Engineer: The target is an Ecp2 effector protein domain-containing protein from Xylariales, possibly just one domain of it: MQPTTLFFAAFTALVAGTTNAAAIQQPRDGARIAQFRVWSASGCSELNQGYFKVEESDVGACNNLTAYVPSPGAKSAMLEQLNYPAAEGCSLDIFTDETCSDGRRALSSLRACEDAPVEEGGDSWGSWQVLCNKPGDV

The starting design is a minibinder of 69 residues: SPLRSVAALRRALRRDPEATARALADELHRRYGISRAFVKNLVKNYPDGTEEELEEARQILLEQVARHQ

Here is the predicted structure of the unmutated complex.
Amino acid sequence: MQPTTLFFAAFTALVAGTTNAAAIQQPRDGARIAQFRVWSASGCSELNQGYFKVEESDVGACNNLTAYVPSPGAKSAMLEQLNYPAAEGCSLDIFTDETCSDGRRALSSLRACEDAPVEEGGDSWGSWQVLCNKPGDV
Amino acid sequence: SPLRSVAALRRALRRDPEATARALADELHRRYGISRAFVKNLVKNYPDGTEEELEEARQILLEQVARHQ
């Protein structure tokens, strides 16, 4: 007898599972919390600089944007995707500084454009952070 | 060059995504002065992407090449 059961389990986890063995806590759709996009112009239209993946391993950390967006920087940002159940209990913020301390703006509405404030010395979004709480803890 | 077509980019990324990101970042920096960190992060974000996402990444990089000439 060959270990056909192991092949099926591994194959299922790699290909189609639709979920919830521990190996498939990342569904085939990427198991991300969110994705947001940045542009080097205001208005979320011109100078698309790509998107950033927000994953469970990012929770709690402050993530620098300035280092990863070419001049003149991230002038606008937009939340493009929320992935449930991973996003449950999570909030995603962007900041005008590089250390998640200043100019906080929530990315909470899908496809809402968030222009960097001009007057706050940050013509650019400089960092982002995702924080998550357990559902049902009160 | 992996930027020649979306198919070339996909083949390079599937063979070795980290090496592709590093090689492309070094080449674009050497030739055009483009930030290595930008190139590496952009390429890492798209390695499992659709053809449309890979074409987008390719076009973002080509736009930066054009702006640095």
């Amino acid at each position: 007898m060959q270990p056909t059961t192991l092949f099926f389990a591994a194959f299922t986890a790699l290909v189609a599972g639709t979920t919830n063995a521990a190996a498939i806590q990342q569904p085939r759709d990427g198991a991300r919390i969110a994705q947001f996009r940045v542009w080097s112009a205001s208005g979320c239209s011109e100078l698309n600089q790509g998107y950033f993946k927000v994953e469970e391993s990012d929770v709690g950390a402050c993530n620098n944007l300035t280092a990863y967006v070419p001049s003149p920087g991230a002038k606008s940002a937009m939340l493009e995707q929320l992935n449930y159940p991973a996003a449950e209990g999570c909030s995603l913020d962007i900041f005008t500084d590089e250390t998640c301390s200043d100019g906080r703006r929530a990315l909470s509405s899908l496809r809402a454009c968030e222009d960097a404030p001009v007057e706050e010395g940050g013509d650019s979004w400089g960092s982002w952070q995702v924080l998550c709480n357990k559902p049902g803890d009160v | 060059s992996p930027l020649r077509s979306v198919a070339a980019l996909r083949r390079a990324l599937r063979r070795d995504p980290e090496a592709t990101a590093r090689a492309l970042a070094d080449e674009l920096h050497r030739r055009y002065g483009i930030s290595r960190a930008f190139v590496k992060n952009l390429v890492k974000n798209y390695p499992d992407g659709t053809e449309e996402e890979l074409e987008e990444a390719r076009q973002i990089l080509l736009e930066q090449v054009a702006r640095h000439q």

Where does it sit?

Analyst: On the target's strand residues Q49 to K53 and R37, and the loop residues N48, Y68 and P70. From binder helix 3, A37, F38 and N41 rest against target Y68, while N45 and Y46 meet target Y51. From helix 4, E56 pairs with target R37, I60 covers target N48 and Q49, and Q64 reaches target P70. These structures and all the binding effects, however believable, are computed and not measured.

Engineer: What does I60V do in binder helix 4?

Analyst: That mutant is inferior to the starting design by the score. Valine still lies against target N48 and Q49, but it is one carbon smaller and probably fills the space less well.

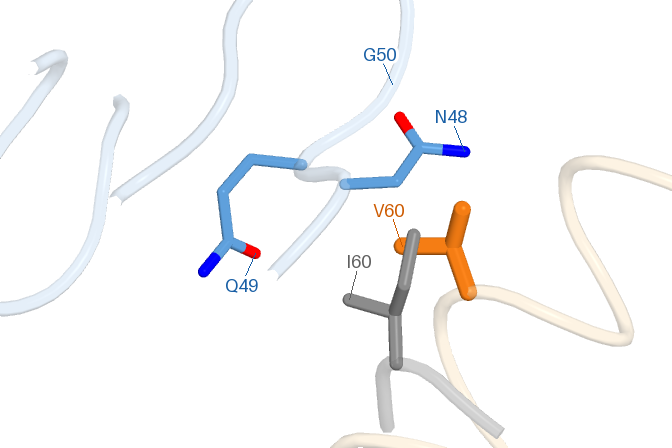
I60V beside target N48, Q49 and G50, with the old side chain gray, the new one orange and target residues blue. Dashes in these pictures mark polar contacts in a single prediction; some don't hold up in repeat predictions, and the text doesn't count them.

Engineer: And S35W, in the loop before helix 3?

Analyst: By the score, it is inferior to the start. Serine only grazes target A67, whereas tryptophan spreads across A67, V69 and P70. The binder shifts, with its F38 gaining target Q49 and its Q64 leaving P70. The added surface apparently fails to repay that rearrangement.

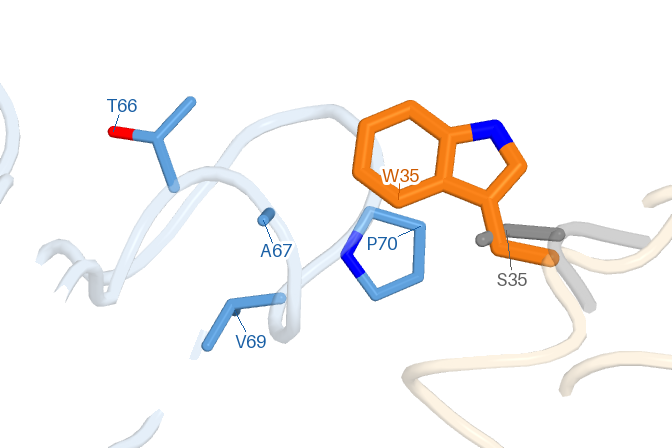
S35W with target A67, V69 and P70.

Engineer: What about Q64W in helix 4?

Analyst: It also comes out inferior by the score. The ring contacts target Q49 in place of glutamine's partner, P70. Binder F38 gains Q49 too, but binder N45 loses its side-chain hydrogen bond to the target Y51 backbone. Those losses may outweigh the new packing.

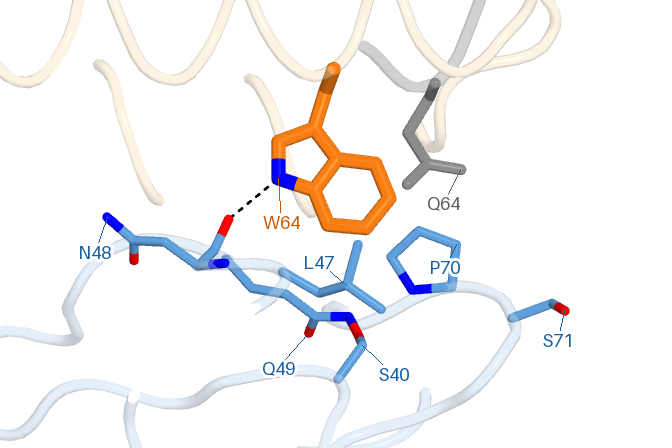
Q64W near target Q49 and P70.

Engineer: How does L42Y fare in helix 3?

Analyst: The score rates it far inferior to the start. Leucine brushes target Q49 and G50, and with tyrosine the binder has no reliable predicted placement. Light contact need not mean spare room: the longer, rigid ring may not fit against the strand.

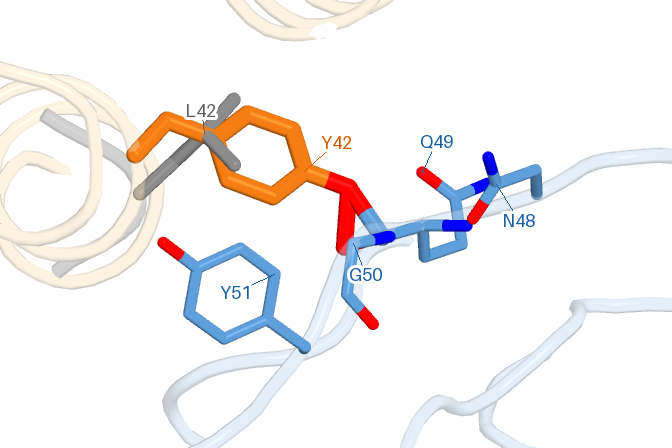
L42Y alongside target Q49, G50 and Y51.

Engineer: And E56H in helix 4?

Analyst: Far inferior by the score. Glutamate forms a salt bridge with target R37 and a hydrogen bond with N48, while the histidine mutant cannot be placed with confidence. A mostly neutral ring is presumably a poor substitute for a negative charge facing arginine. The starting design remains the running best.

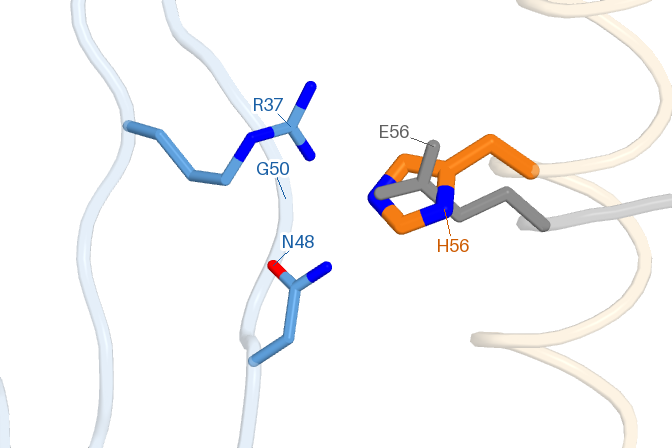
E56H with target R37 and N48.

Engineer: What comes of A21G in helix 2?

Analyst: This mutant is superior by the score and becomes the running best. Neither residue has a lasting target contact. Elsewhere, binder Y46 gains a hydrogen bond to target R37 and contact with G50, and binder N45 bonds to the target K53 backbone in place of a bond made by its own backbone. The binder may settle slightly differently, though the contacts do not show how glycine would cause that.

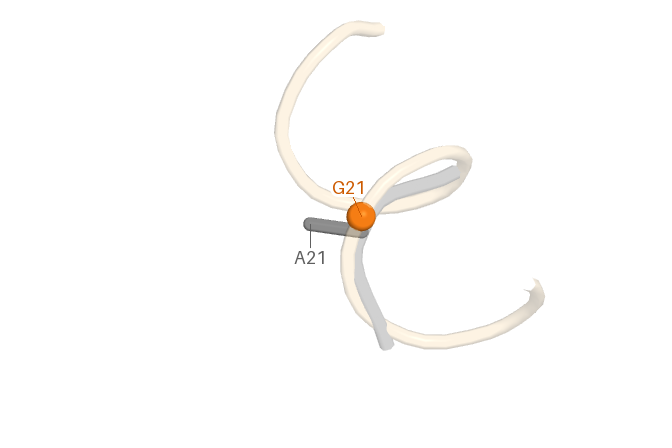
A21G, with no target residue close enough to draw.

Engineer: With G21 in place, what does F38R do in helix 3?

Analyst: It is far inferior to the running best by the score. Arginine keeps phenylalanine's contacts with target Y68 and P70 and adds a hydrogen bond to Q49. Yet the binder shifts, and its Y46 loses the bond to target R37. Those two target rings likely suit an aromatic partner better than a flexible, charged one.

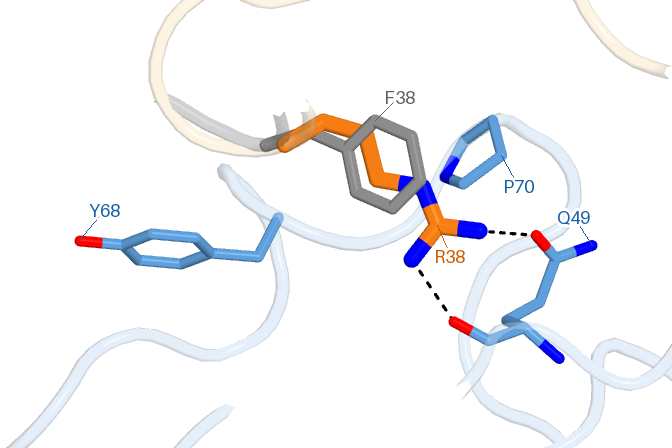
F38R with target Q49, Y68 and P70, the old binder overlaid on the new pose.

Engineer: And E51D in helix 4?

Analyst: The score ranks it superior, so D51 joins G21 in the running best. The side chain shortens and keeps its charge. Neither version consistently touches the target, which leaves the gain unexplained by contacts.

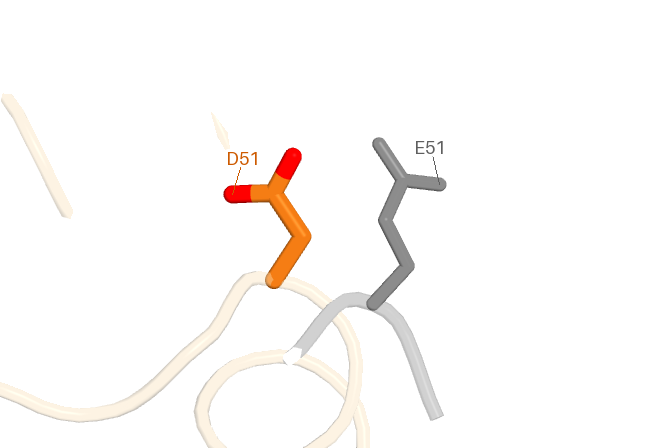
E51D, with no target residue within drawing range.

Engineer: What about Y46I+P47A, at the end of helix 3?

Analyst: Together they are superior by the score, and both carry forward. Tyrosine lies against target G50 and Y51 and hydrogen-bonds to the Y51 backbone, whereas isoleucine only skims Y51. Alanine gives up proline's faint touch on target K53.

Nearby, binder F38 gains target Q49, and binder N41 takes over target F52 from N45. Binder N45 now bonds to target K53 through its own backbone instead of its side chain, and binder E53 stops resting on target Y51. The helix end may sit more comfortably, but neither mutation can be credited alone.

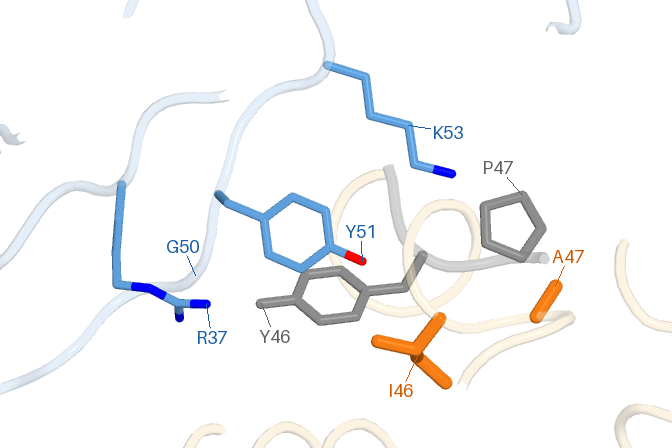
Y46I+P47A near target G50, Y51 and K53.

Engineer: How does E56D compare in helix 4?

Analyst: Superior by the score, making it the new running best. Aspartate keeps both the salt bridge to target R37 and the hydrogen bond to N48. Binder K44 gains a backbone hydrogen bond to target K53, while binder N45 recovers target F52 and again uses its side chain, in place of its backbone, to bond with K53. Binder F38 and N41 lose their new contacts. Unlike histidine, aspartate preserves the charge, and its shorter reach may seat helix 3 better along the strand.

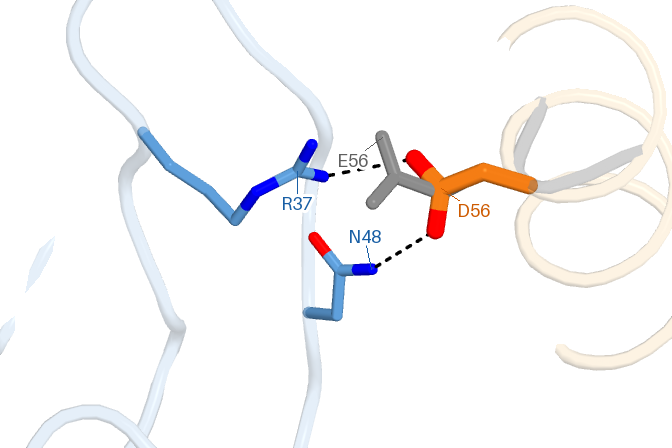
E56D with target R37 and N48, the old binder superimposed on the new pose.

Engineer: What does R67E do, near the end of helix 4?

Analyst: It is about level by the score, and R67 stays. Arginine lies against target L47, which glutamate hardly reaches. That contact seems to contribute little.

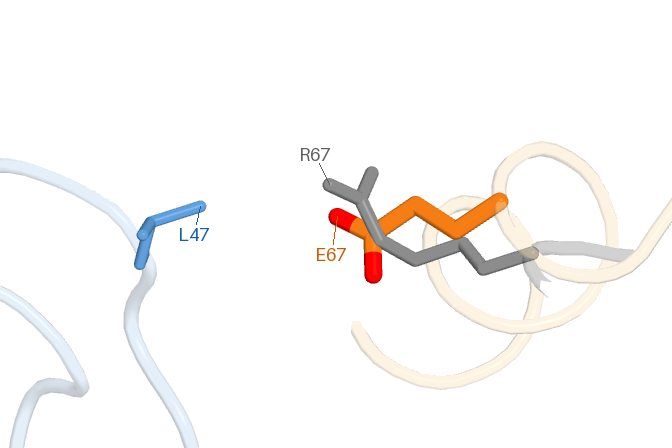
R67E next to target L47.

Engineer: And E55P, in the same helix?

Analyst: By the score, this mutant is far inferior to the running best. Neither residue holds a target contact, yet the binder adopts a different pose. Proline lacks the backbone NH that a helix uses for hydrogen bonding, so it may distort the stretch that presents binder D56.

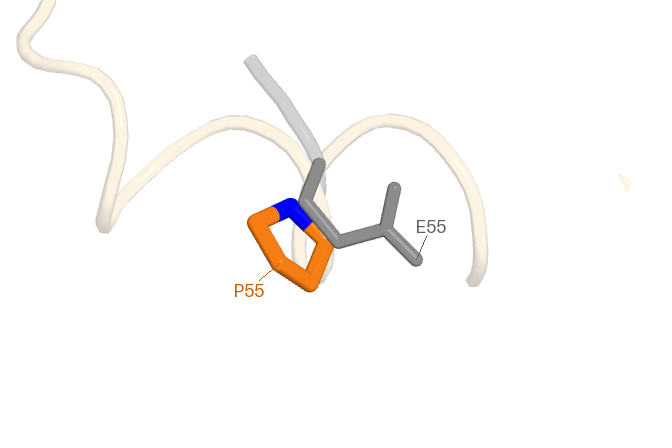
E55P, with the old binder overlaid on the new pose and no target residue near enough to draw.

Engineer: How about D48Y, in the loop between helices 3 and 4?

Analyst: The score puts it down as inferior. Aspartate forms salt bridges with target R32 and K53. Tyrosine trades them for contact with target P27, and binder K44 loses its backbone bond to K53. Two positive neighbours evidently favor an acid here.

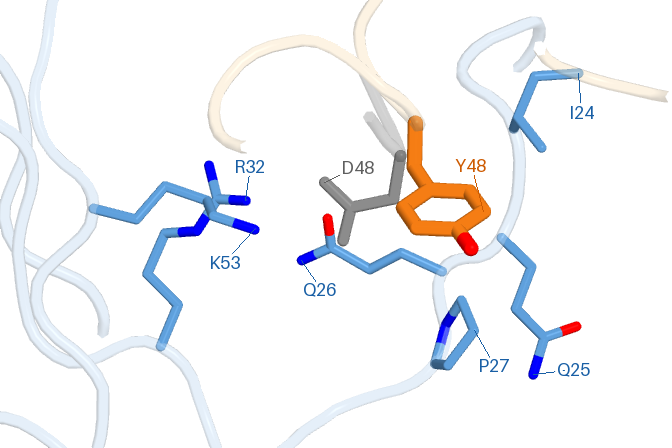
D48Y with target P27, R32 and K53.

Engineer: What happens with E53W in helix 4?

Analyst: It proves far inferior by the score. In the running best, glutamate both rests on target Y51 and hydrogen-bonds to it. Tryptophan touches R32, Q35 and Y51 but lacks that bond. Losing a polar partner for Y51, and a negative charge near R32, plausibly costs more than the wider contact returns.

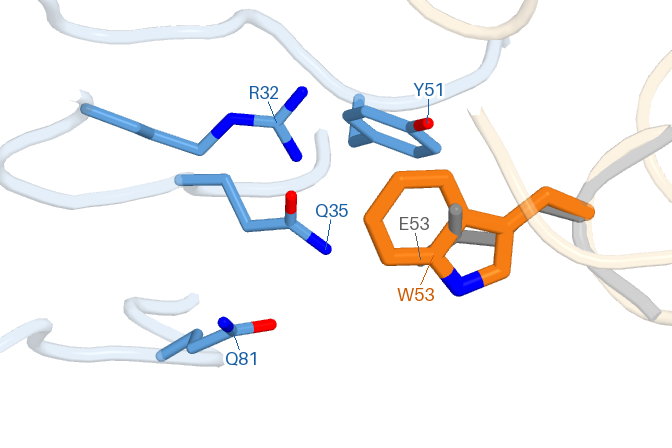
E53W among target R32, Q35 and Y51.

Engineer: And D56W, in that helix too?

Analyst: The mutant ranks far inferior by the score. Tryptophan replaces the bonds to target R37 and N48 with packing against R37, Y51 and E80. The binder moves, and its E63 meets target L47, but its K44 and N45 lose their backbone bonds to the strand, and N45 no longer leans on target K53. With both histidine and tryptophan faring badly, position 56 appears to need an acid.

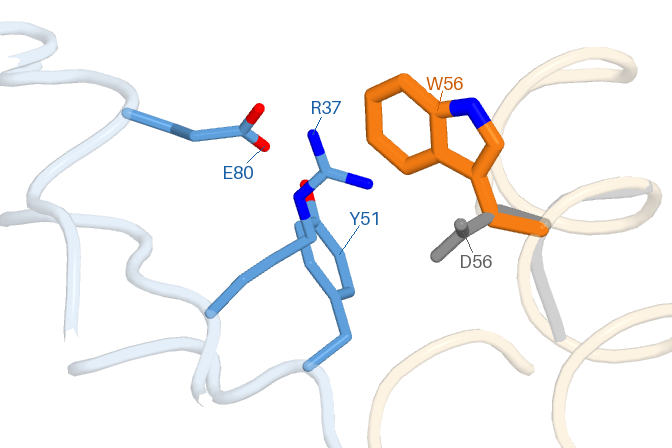
D56W with target R37, Y51 and E80, the old binder laid over the new pose.

Engineer: What does R10E do in helix 1?

Analyst: It is inferior to the running best by the score. Neither side chain keeps contact with the target, so the interface offers no explanation. Reversing the charge might disturb the binder's own fold.

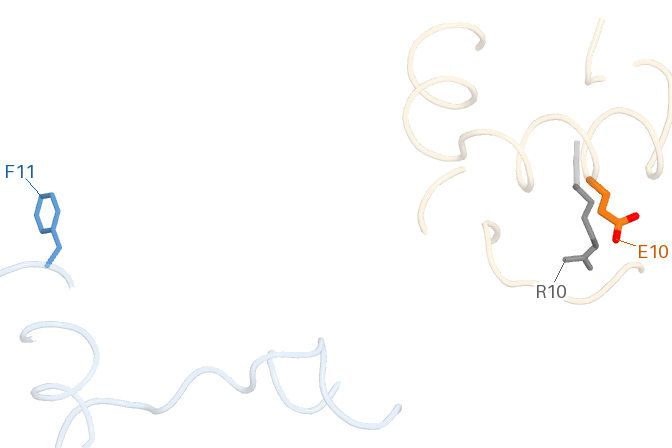
R10E with target F11.

Engineer: What about N45H in helix 3?

Analyst: The score makes it far inferior. Asparagine's side chain hydrogen-bonds to the backbone of both target Y51 and K53. Histidine keeps the K53 bond, its own backbone bond to Y51 and the packing along Y51, F52 and K53. However, the side-chain bond to Y51 disappears, as does binder K44's backbone bond to K53. A compact amide can donate and accept hydrogen bonds with a spacing that the ring probably cannot match.

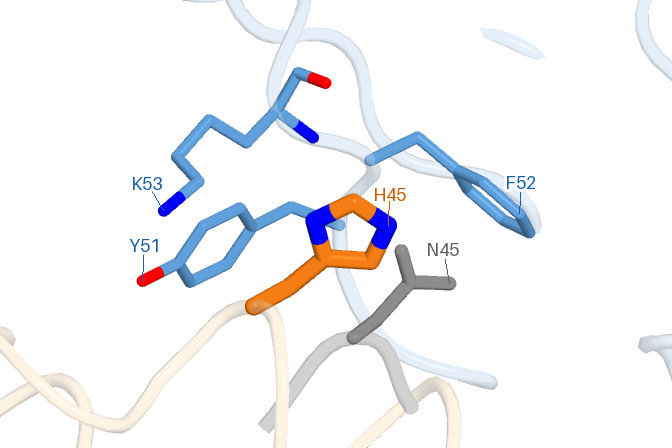
N45H against target Y51, F52 and K53.

Engineer: And E63Y in helix 4?

Analyst: Essentially tied by the score, so E63 stays. Tyrosine settles against target L47, which glutamate only grazes. As with R67E, changing the contact with that leucine makes little difference.

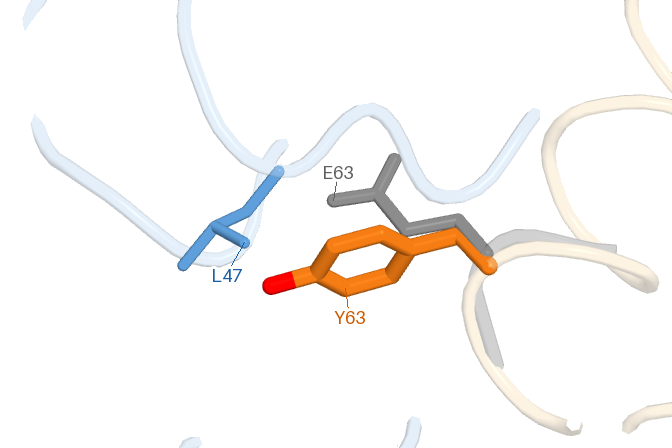
E63Y beside target L47.

Engineer: Which design is best overall?

Analyst: The one carrying A21G+Y46I+P47A+E51D+E56D. It is far superior to the start by the score, and its interface is predicted with confidence: SPLRSVAALRRALRRDPEATGRALADELHRRYGISRAFVKNLVKNIADGTDEELEDARQILLEQVARHQ

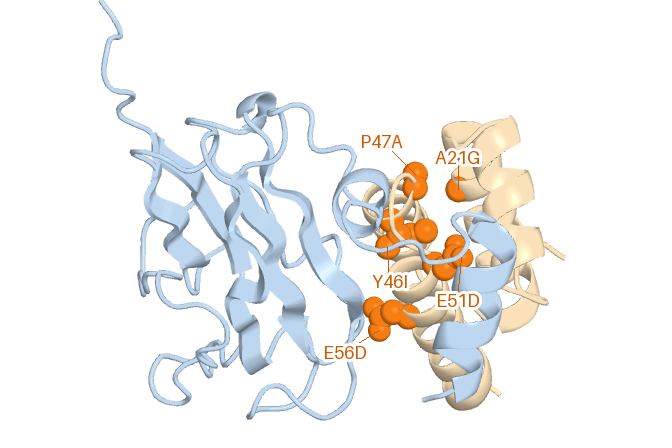
The whole final complex, with the target pale blue, the binder pale orange and the side chains that differ from the start as orange spheres.

Engineer: So what does this target want from a binder?

Analyst: The predictions favor hydrogen bonds along its Y51 to K53 strand, supplied by asparagine at binder position 45 and the backbone of positions 44 and 45. Around that, they favor acids: binder D48 for target R32 and K53, binder E53 for target Y51, and binder D56 for target R37 and N48, where aspartate outranks glutamate.

For packing, they favor binder F38 on target Y68 and P70, flanked by A37 and N41, with binder I60 over target N48 and Q49 and binder Q64 at target P70. Binder I46 ends up against target Y51, though its benefit is known only together with A47. Binder G21 and D51 help without a clear contact, while contact with target L47 seems to matter little.

The predictions argue against large rings at binder positions 35, 42 and 64, or in place of N45 and the interface acids. They also disfavor arginine at 38, valine at 60, proline at 55 and glutamate at 10. Here, well-placed charges and hydrogen bonds are expected to do more for binding than added bulk.